# Side-chain swaps in an antibody Fv modelled against a DUF167 protein

The starting design is an antibody Fv, a pair of heavy-chain and light-chain variable domains, that sits across helices and a connecting loop of a DUF167 domain-containing protein from Thermoflavifilum. All structures and outcomes here are computed, so every statement about binding is a prediction from a model, not a measurement.

Target sequence: MQTTLTIHVHAPARQARYRWLDTSTLKMHVCAPREKGKANEQLIADLASHLHLNKQDIQMVSGHTSTLKRVILPLSLEEIHQRMP

Starting design: VH: DVQLQESGPSLVKPSQTLSLTCSVTGDSITSNYWSWIRKFPGNRLEYMGYVDVFGSPQYNPSLKSRISITRDTSKNQYYLDLNSVTTEDTATYYCANNGAMYWGQGTLVTVSA VL: DIVLTQSPATLSVTPGNSVSLSCRASQSVRSMAHWYQQKSHESPRLLIKYANQRDSGIPSRFRGRGRGTRFRLSINSVETEDFGMYFCQQSLSKVPTFGGGTKLEIK

Folding the sequences together gives this model.
């Protein structure tokens, strides 16, 4: 099962954190700077850690240069919310 | 590019704490989550647990009361502490990144009186 | 816990023949199953990720298939360097689990 999430990203942040804006839209704060793809790399690492996935499980499909990103995950929405309440 | 190396004692007495270190090069400890896995005599593998990107651990329920996995980001190292060992904890201990794409060489730890 | 059962426990094969190794999960793990090889005196090596994706550098004679509760690893035309232990792993659980392994040995 695959799920597409929309993610609003704040970077750089002082602390990593997240909250849901709706059932499939996530606000994420990442500590890495926005430059040279570092925020994207850290976003993927943070998300993989929360979801217990390898970083390569998570495919960013749009928003590489935008604060609004879309990613594909190999989990159902239910499983995602179980791991990220 | 990523390299992991286990270090620690090869012999531990029953009831003591087994303590191992994994040194990571080629990746930052905060950019992945890092695991301990062990292989028993008889070739059975057991995933012991991991420490995540945020420093929070997850443990195999069978070990939950005895295991601690921690990290030191300044040294780029993470650690295993296994309390109250018995001879049944004799195994080769591996550190690995999550997804187990990279493994250390493993260290045999024997628990014996 | 999700239990993975591998069969057979031991598989004897003459080099050049093909084999298929089985892994059965106690409940669906979707495509979150992976295969590792471990030769004597070596660390485990990732072969197949996400049921059917070969890891970088893995020869094409290794092929994975399956979904849900049933997974197979095929090795076409087994070579002498292929003998050793093969483990399946599931990563759907918060803490992954391994199967008991299949020993591939020379006949």

Residues are numbered sequentially along each chain, not by an antibody numbering scheme. The target's loop residue His52 lies between heavy-chain Tyr33, heavy-chain Tyr50 and light-chain Lys94. Heavy-chain Val53 and Phe54 cover the target helix bearing Ala45, Asp46, Ser49 and His50, while CDR-H3 meets the target's Asn54 and Gln56. Light-chain Tyr50 hydrogen-bonds to the target's Asp57, and CDR-L1 and CDR-L3 reach the helix bearing Glu79 and Arg83.

## Light-chain Arg30→Asn

The light-chain Arg30→Asn variant is predicted to bind better than the starting design. In CDR-L1, the arginine lies against the target's Glu79 and forms a salt bridge with it. Asparagine keeps the contact and substitutes a hydrogen bond. The ion pair is evidently dispensable, and a shorter side chain may fit more easily beside this helix. This variant becomes the running best.

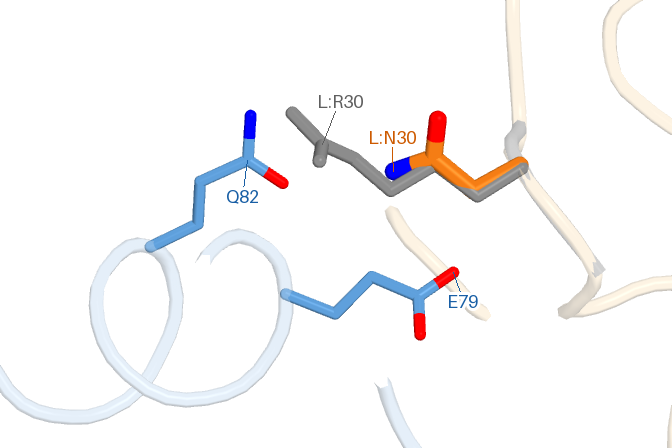
Light-chain Arg30→Asn near the target's Glu79 and Gln82, with the old binder laid onto the new pose, the old side chain gray, the new one orange and target residues blue. Only one of the repeated predictions is pictured each time, with dashes for its possible hydrogen bonds; the discussion ignores those that don't recur across predictions.

## Heavy-chain Gln58→Tyr and Met101→Ala

With heavy-chain Gln58→Tyr and Met101→Ala together, predicted binding is greatly improved. Position 58 in CDR-H2 has no consistent contact with the target as either residue. In CDR-H3, methionine rests against the target's Asn54 and Gln56, whereas alanine only grazes Asn54.

Elsewhere, heavy-chain Val53 gains contact with the target's Asp46, light-chain Pro96 meets the target's His52, and a backbone hydrogen bond to the target's Arg83 passes from light-chain Ser91 to Ser93. The Fv may be settling into a closer fit, but neither swap can be credited alone. Both are carried forward.

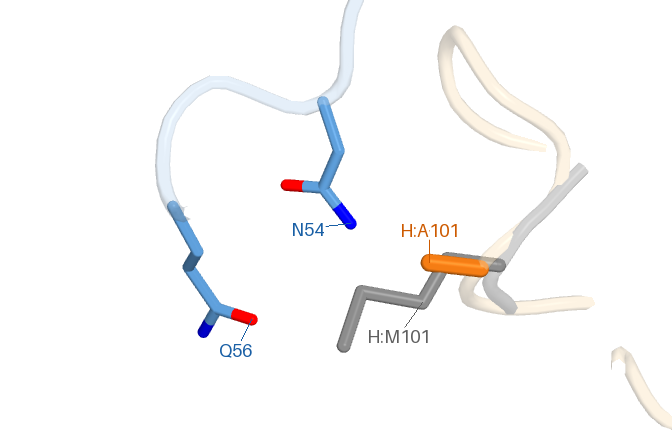
Heavy-chain Met101→Ala with the target's Asn54 and Gln56.

## Heavy-chain Tyr50→Trp and light-chain Ser31→Glu

The variant combining heavy-chain Tyr50→Trp and light-chain Ser31→Glu is expected to be a much weaker binder than the running best. In CDR-H2, tryptophan still touches the target's His52 but lacks the tyrosine's hydrogen bond to it. In CDR-L1, serine's hydrogen bonds to the target's Glu79 give way to a negative charge beside that acidic residue. Either the missing bonds or the repulsion could account for the loss, and neither swap is kept.

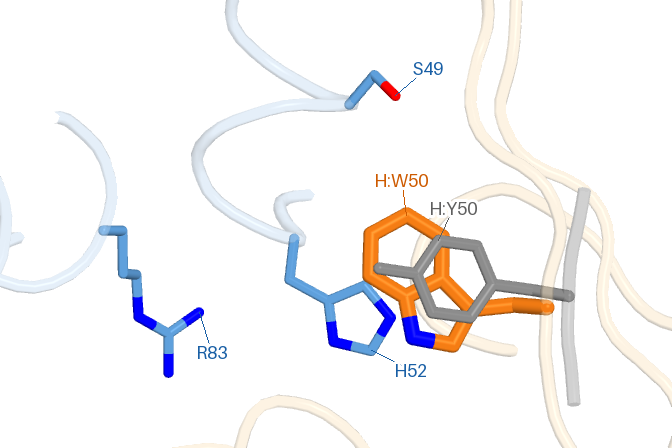
Heavy-chain Tyr50→Trp with the target's Ser49, His52 and Arg83.

## Light-chain Lys94→Leu

Light-chain Lys94→Leu is predicted to bind much worse. This CDR-L3 lysine sits near the like-charged Arg83 of the target, so a neutral replacement might seem helpful. However, the leucine variant cannot be placed reliably on the target, which leaves its contacts and the cause of the loss unknown. Lysine stays.

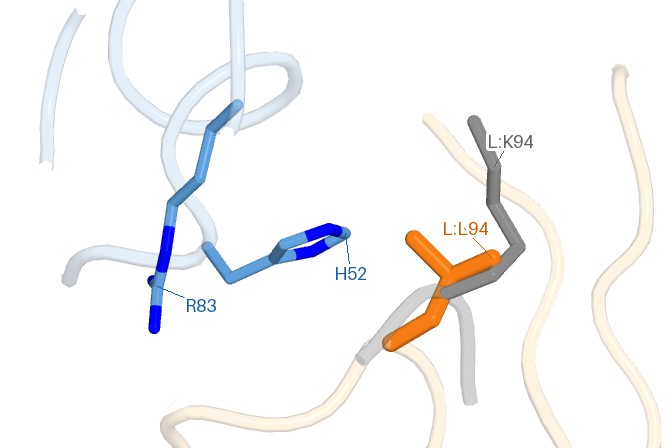
Light-chain Lys94→Leu with the target's His52 and Arg83.

## Light-chain Asn30→Gly

Light-chain Asn30→Gly yields what is expected to be a much stronger binder. In the running best, asparagine touches the target's Glu79 and hydrogen-bonds to its Gln82, while glycine only brushes Glu79. Other residues move into contact, with light-chain Met32 settling against the target's Glu79 and light-chain Leu92 against its Arg83.

Predicted binding thus improves at each step from arginine to asparagine to glycine, suggesting that room or backbone flexibility matters more here than a direct polar bond. This variant is the new running best.

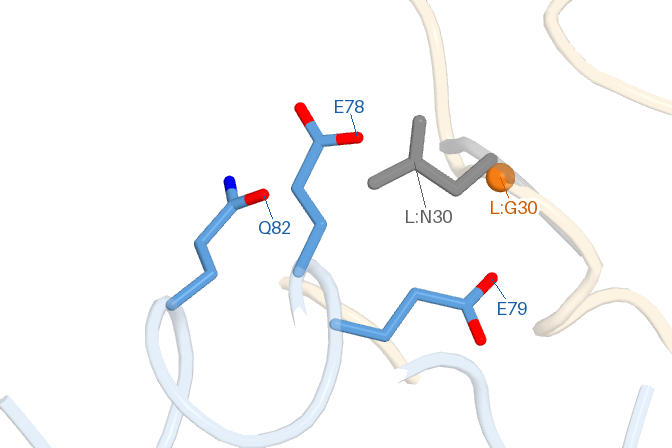
Light-chain Asn30→Gly with the target's Glu78, Glu79 and Gln82.

## Heavy-chain Ala101→Leu

Heavy-chain Ala101→Leu leaves predicted binding essentially unchanged. Leucine makes fuller contact with the target's Asn54 than alanine does, but heavy-chain Tyr33 loses touch with the target's Leu53, and these effects may cancel. The position tolerates a larger nonpolar side chain without apparent benefit, so alanine is retained.

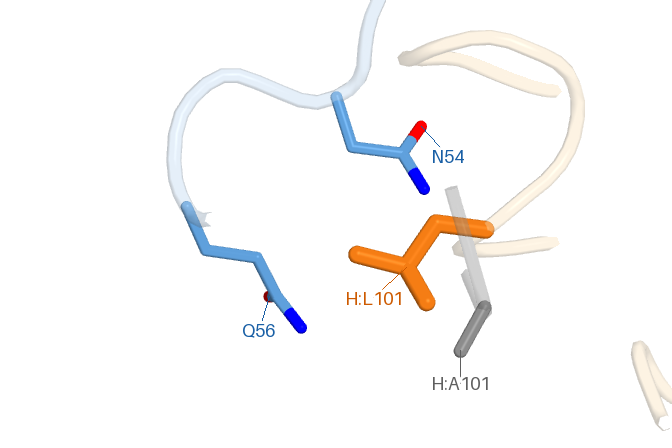
Heavy-chain Ala101→Leu with the target's Asn54 and Gln56.

## Light-chain Lys94→Tyr

Predicted binding is sharply reduced by light-chain Lys94→Tyr. Lysine now makes only glancing contact with the target's His52 and Arg83, and tyrosine only with His52, a difference too small to explain the result. Since leucine also fares poorly, lysine's charge or flexibility may matter indirectly. The swap is dropped.

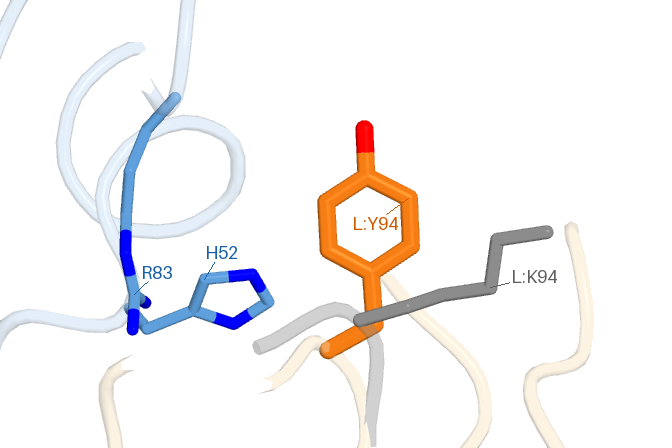
Light-chain Lys94→Tyr with the target's His52 and Arg83.

## Light-chain Ser93→Asp

The light-chain Ser93→Asp variant is predicted to bind about as well as the running best. This CDR-L3 position keeps its backbone hydrogen bond to the target's Arg83 and adds another to His52. Aspartate forms no salt bridge with the arginine, and contacts made through the main chain plausibly depend little on the side chain. Serine remains.

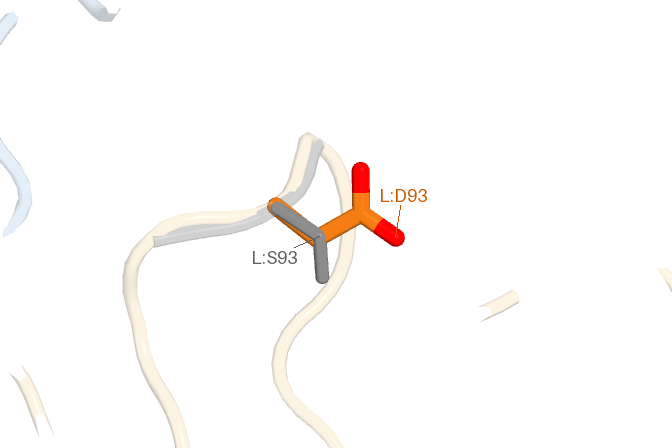
Light-chain Ser93→Asp, with no target residue close enough to be drawn.

## Heavy-chain Val53→Ile

Heavy-chain Val53→Ile is predicted to bind worse. Both side chains lie against the target's Ala45, Asp46 and Ser49, and the backbone hydrogen bond to Ser49 persists. What disappears is the bond from the heavy-chain Thr30 backbone to the target's Gln42. Isoleucine's extra carbon may nudge the heavy chain away from a helix that valine already fits, and valine is kept.

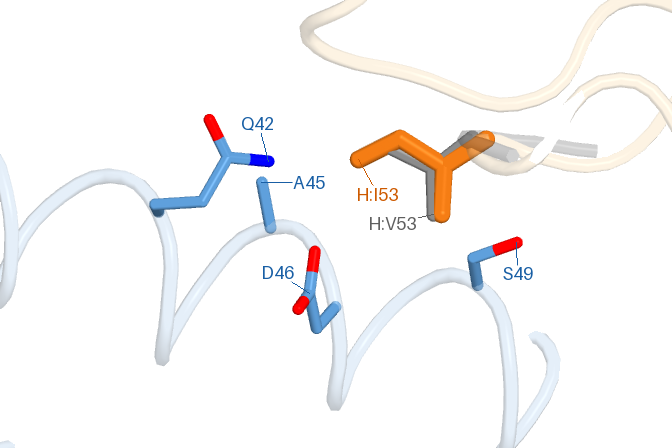
Heavy-chain Val53→Ile with the target's Gln42, Ala45, Asp46 and Ser49.

## Heavy-chain Thr30→Leu and Gly99→Gln

Pairing heavy-chain Thr30→Leu with Gly99→Gln makes no clear difference to predicted binding. In CDR-H1, leucine preserves the backbone hydrogen bond to the target's Gln42. In CDR-H3, glycine has no lasting contact in the running best, whereas glutamine touches the target's Asn54 and bonds to it through its own backbone.

Meanwhile, heavy-chain Tyr33 loses its hydrogen bonds to the main chain of the target's His52 and Leu53, along with its packing against Leu53. Gains and losses may balance, though the separate effects are unresolved. Neither swap is adopted.

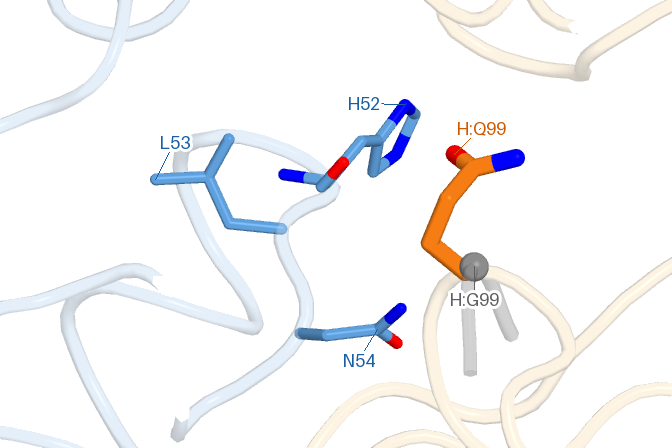
Heavy-chain Gly99→Gln with the target's His52, Leu53 and Asn54.

## Heavy-chain Tyr33→Phe

Heavy-chain Tyr33→Phe is expected to give a far weaker binder. The CDR-H1 tyrosine nestles among the target's Ala48, Ser49, His52 and Leu53 and hydrogen-bonds to the backbone of His52 and Leu53. Phenylalanine, lacking only the hydroxyl, loses those bonds and touches just Ser49 and His52. Light-chain Met32, Ser91 and Leu92 also lose contacts, suggesting that the hydroxyl helps position the whole Fv. Tyrosine is retained.

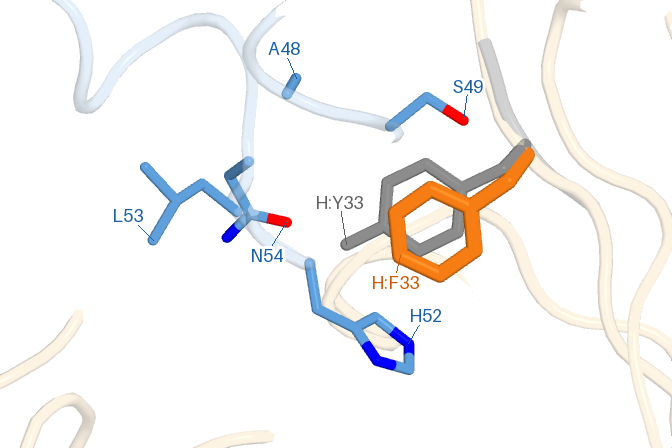
Heavy-chain Tyr33→Phe with the target's Ala48, Ser49, His52, Leu53 and Asn54.

## Heavy-chain Tyr33→His

With heavy-chain Tyr33→His, predicted binding is also greatly reduced. Histidine touches the target's Ser49 and His52, but its hydrogen bonds go to Ser49 instead of the loop backbone, and it no longer reaches Ala48 or Leu53. Light-chain Leu92 also loses its hold on the target's Arg83. Together with the phenylalanine result, this implies that the site needs tyrosine's combination of reach and a polar tip. The running best stands.

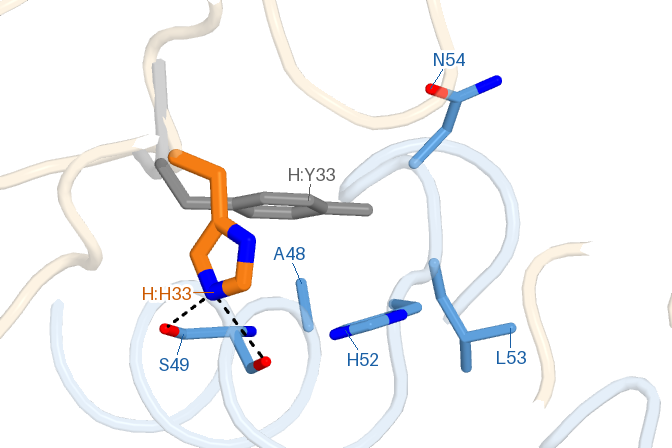
Heavy-chain Tyr33→His with the target's Ala48, Ser49, His52, Leu53 and Asn54.

## Heavy-chain Ser31→Asp

The heavy-chain Ser31→Asp variant is expected to be a weaker binder. Both residues bond to the target's Lys55 through the CDR-H1 backbone, and aspartate gains no salt bridge despite the nearby positive charge. Neighboring heavy-chain Thr30 loses its backbone bond to the target's Gln42, as in the Val53→Ile variant, so a small displacement of the loop may be responsible. Serine is kept.

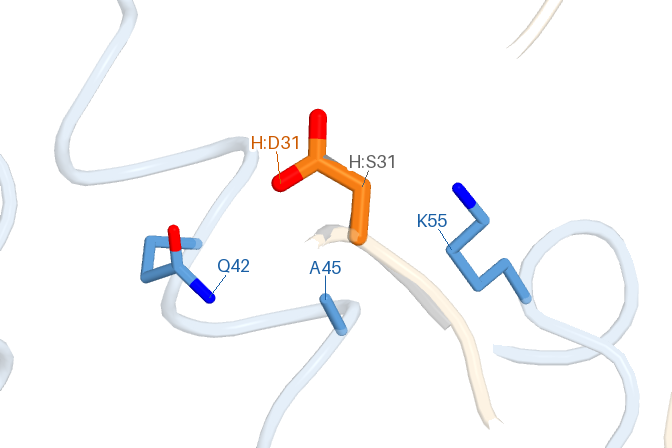
Heavy-chain Ser31→Asp with the target's Gln42, Ala45 and Lys55.

## Heavy-chain Ala101→Glu

Heavy-chain Ala101→Glu reduces predicted binding. Glutamate goes beyond alanine's light touch, resting against the target's Asn54 and hydrogen-bonding to Gln56. However, heavy-chain Tyr33, heavy-chain Val53 and light-chain Met32 lose contact with the target's Leu53, Asp46 and Glu79, respectively. Because leucine is tolerated here, the charge or the shift it induces is a likelier cause than size alone. Alanine stays in place.

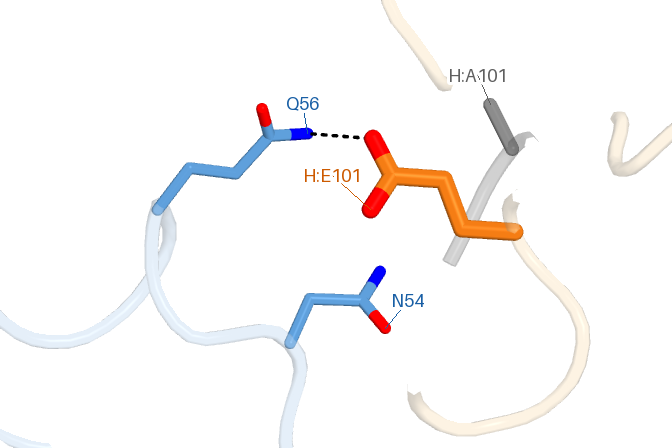
Heavy-chain Ala101→Glu with the target's Asn54 and Gln56.

## Light-chain Tyr50→Trp

Light-chain Tyr50→Trp is predicted to bind far worse. The CDR-L2 tyrosine lies against the target's Leu53, Asp57 and Pro74 and hydrogen-bonds to Asp57. Tryptophan keeps Leu53 and Pro74 and reaches Leu75, but gives up Asp57, against which light-chain Lys49 also stops packing. The additional hydrophobic contact apparently cannot replace the hold on this aspartate, and the swap is set aside.

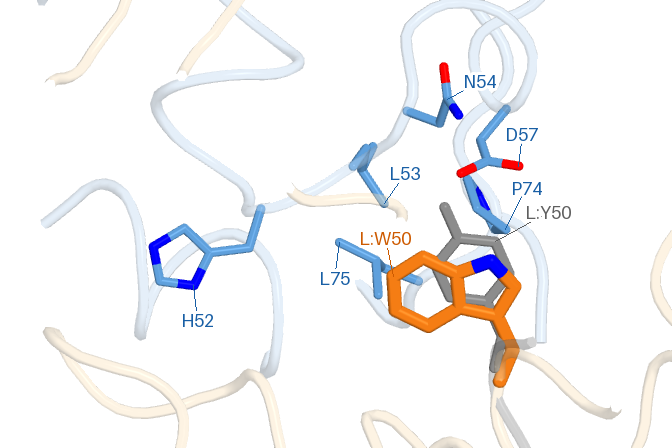
Light-chain Tyr50→Trp with the target's His52, Leu53, Asn54, Asp57, Pro74 and Leu75.

## Heavy-chain Asn98→Phe and light-chain Tyr50→His

Predicted binding is much reduced when heavy-chain Asn98→Phe accompanies light-chain Tyr50→His. Beforehand, the CDR-H3 asparagine only skims the target's Leu53, while the tyrosine engages Leu53, Asp57 and Pro74. The variant has no trustworthy modelled placement, so its new contacts are unknown. Losing the tyrosine or crowding from phenylalanine could each contribute, and neither swap is carried forward.

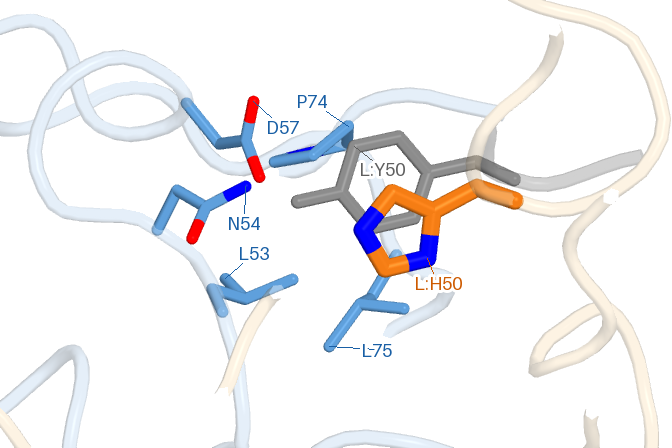
Light-chain Tyr50→His with the target's Leu53, Asn54, Asp57, Pro74 and Leu75.

## Heavy-chain Tyr102→Leu and light-chain Ser91→Thr

Heavy-chain Tyr102→Leu with light-chain Ser91→Thr leaves predicted binding about the same. The CDR-H3 tyrosine has only marginal contact with the target's Gln56, and leucine has none that persists. In CDR-L3, threonine keeps serine's backbone hydrogen bond to the target's His52, and light-chain Ser93 gains a similar one. The swaps probably disturb little that matters, and the running best is unchanged.

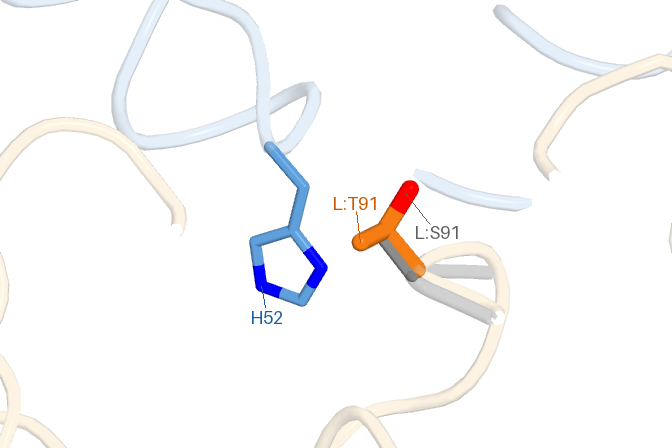
Light-chain Ser91→Thr with the target's His52.

## The resulting design

The best design overall is the Asn30→Gly variant, which differs from the start by light-chain Arg30→Gly and heavy-chain Gln58→Tyr and Met101→Ala. It is predicted to bind far better than the starting design, and its interface is modelled with confidence.

Final design: VH: DVQLQESGPSLVKPSQTLSLTCSVTGDSITSNYWSWIRKFPGNRLEYMGYVDVFGSPYYNPSLKSRISITRDTSKNQYYLDLNSVTTEDTATYYCANNGAAYWGQGTLVTVSA VL: DIVLTQSPATLSVTPGNSVSLSCRASQSVGSMAHWYQQKSHESPRLLIKYANQRDSGIPSRFRGRGRGTRFRLSINSVETEDFGMYFCQQSLSKVPTFGGGTKLEIK

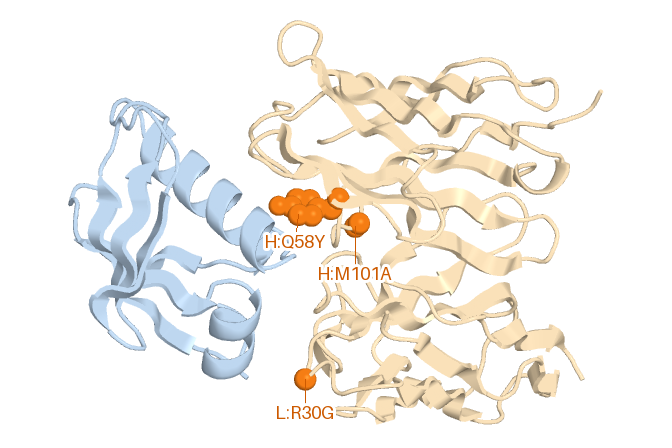
The whole final complex, with the target pale blue, the binder pale orange and the side chains that differ from the start shown as orange spheres.

## What the predictions favor

The interface centers on the target's His52 and Leu53, where the predictions favor tyrosines that both pack and hydrogen-bond. Heavy-chain Tyr33 reaches the loop backbone, and light-chain Tyr50 spans Leu53, Pro74 and Asp57, with light-chain Lys49 adding a salt bridge to Asp57. Heavy-chain Tyr50 bonds to His52 itself, although its contribution is not isolated.

Along the target's Gln42–His50 helix, compact valine is preferred to isoleucine at heavy-chain position 53, beside the untested Phe54. At the target's Lys55, heavy-chain Asp27 supplies a salt bridge, and serine is favored over aspartate at heavy-chain position 31. Heavy-chain position 101 suits alanine or leucine better than glutamate.

At the target's Glu79–Arg83 helix, the predictions favor glycine at light-chain position 30, which appears to let light-chain Met32 and Leu92 make contact while light-chain Ser31 hydrogen-bonds to Glu79. Light-chain Lys94 is worth keeping, though the reason is unclear. The predictions argue against exchanging these tyrosines for other rings, probably against placing an acid beside the target's Glu79, and against adding bulk or charge that makes a local contact at the expense of the surrounding fit.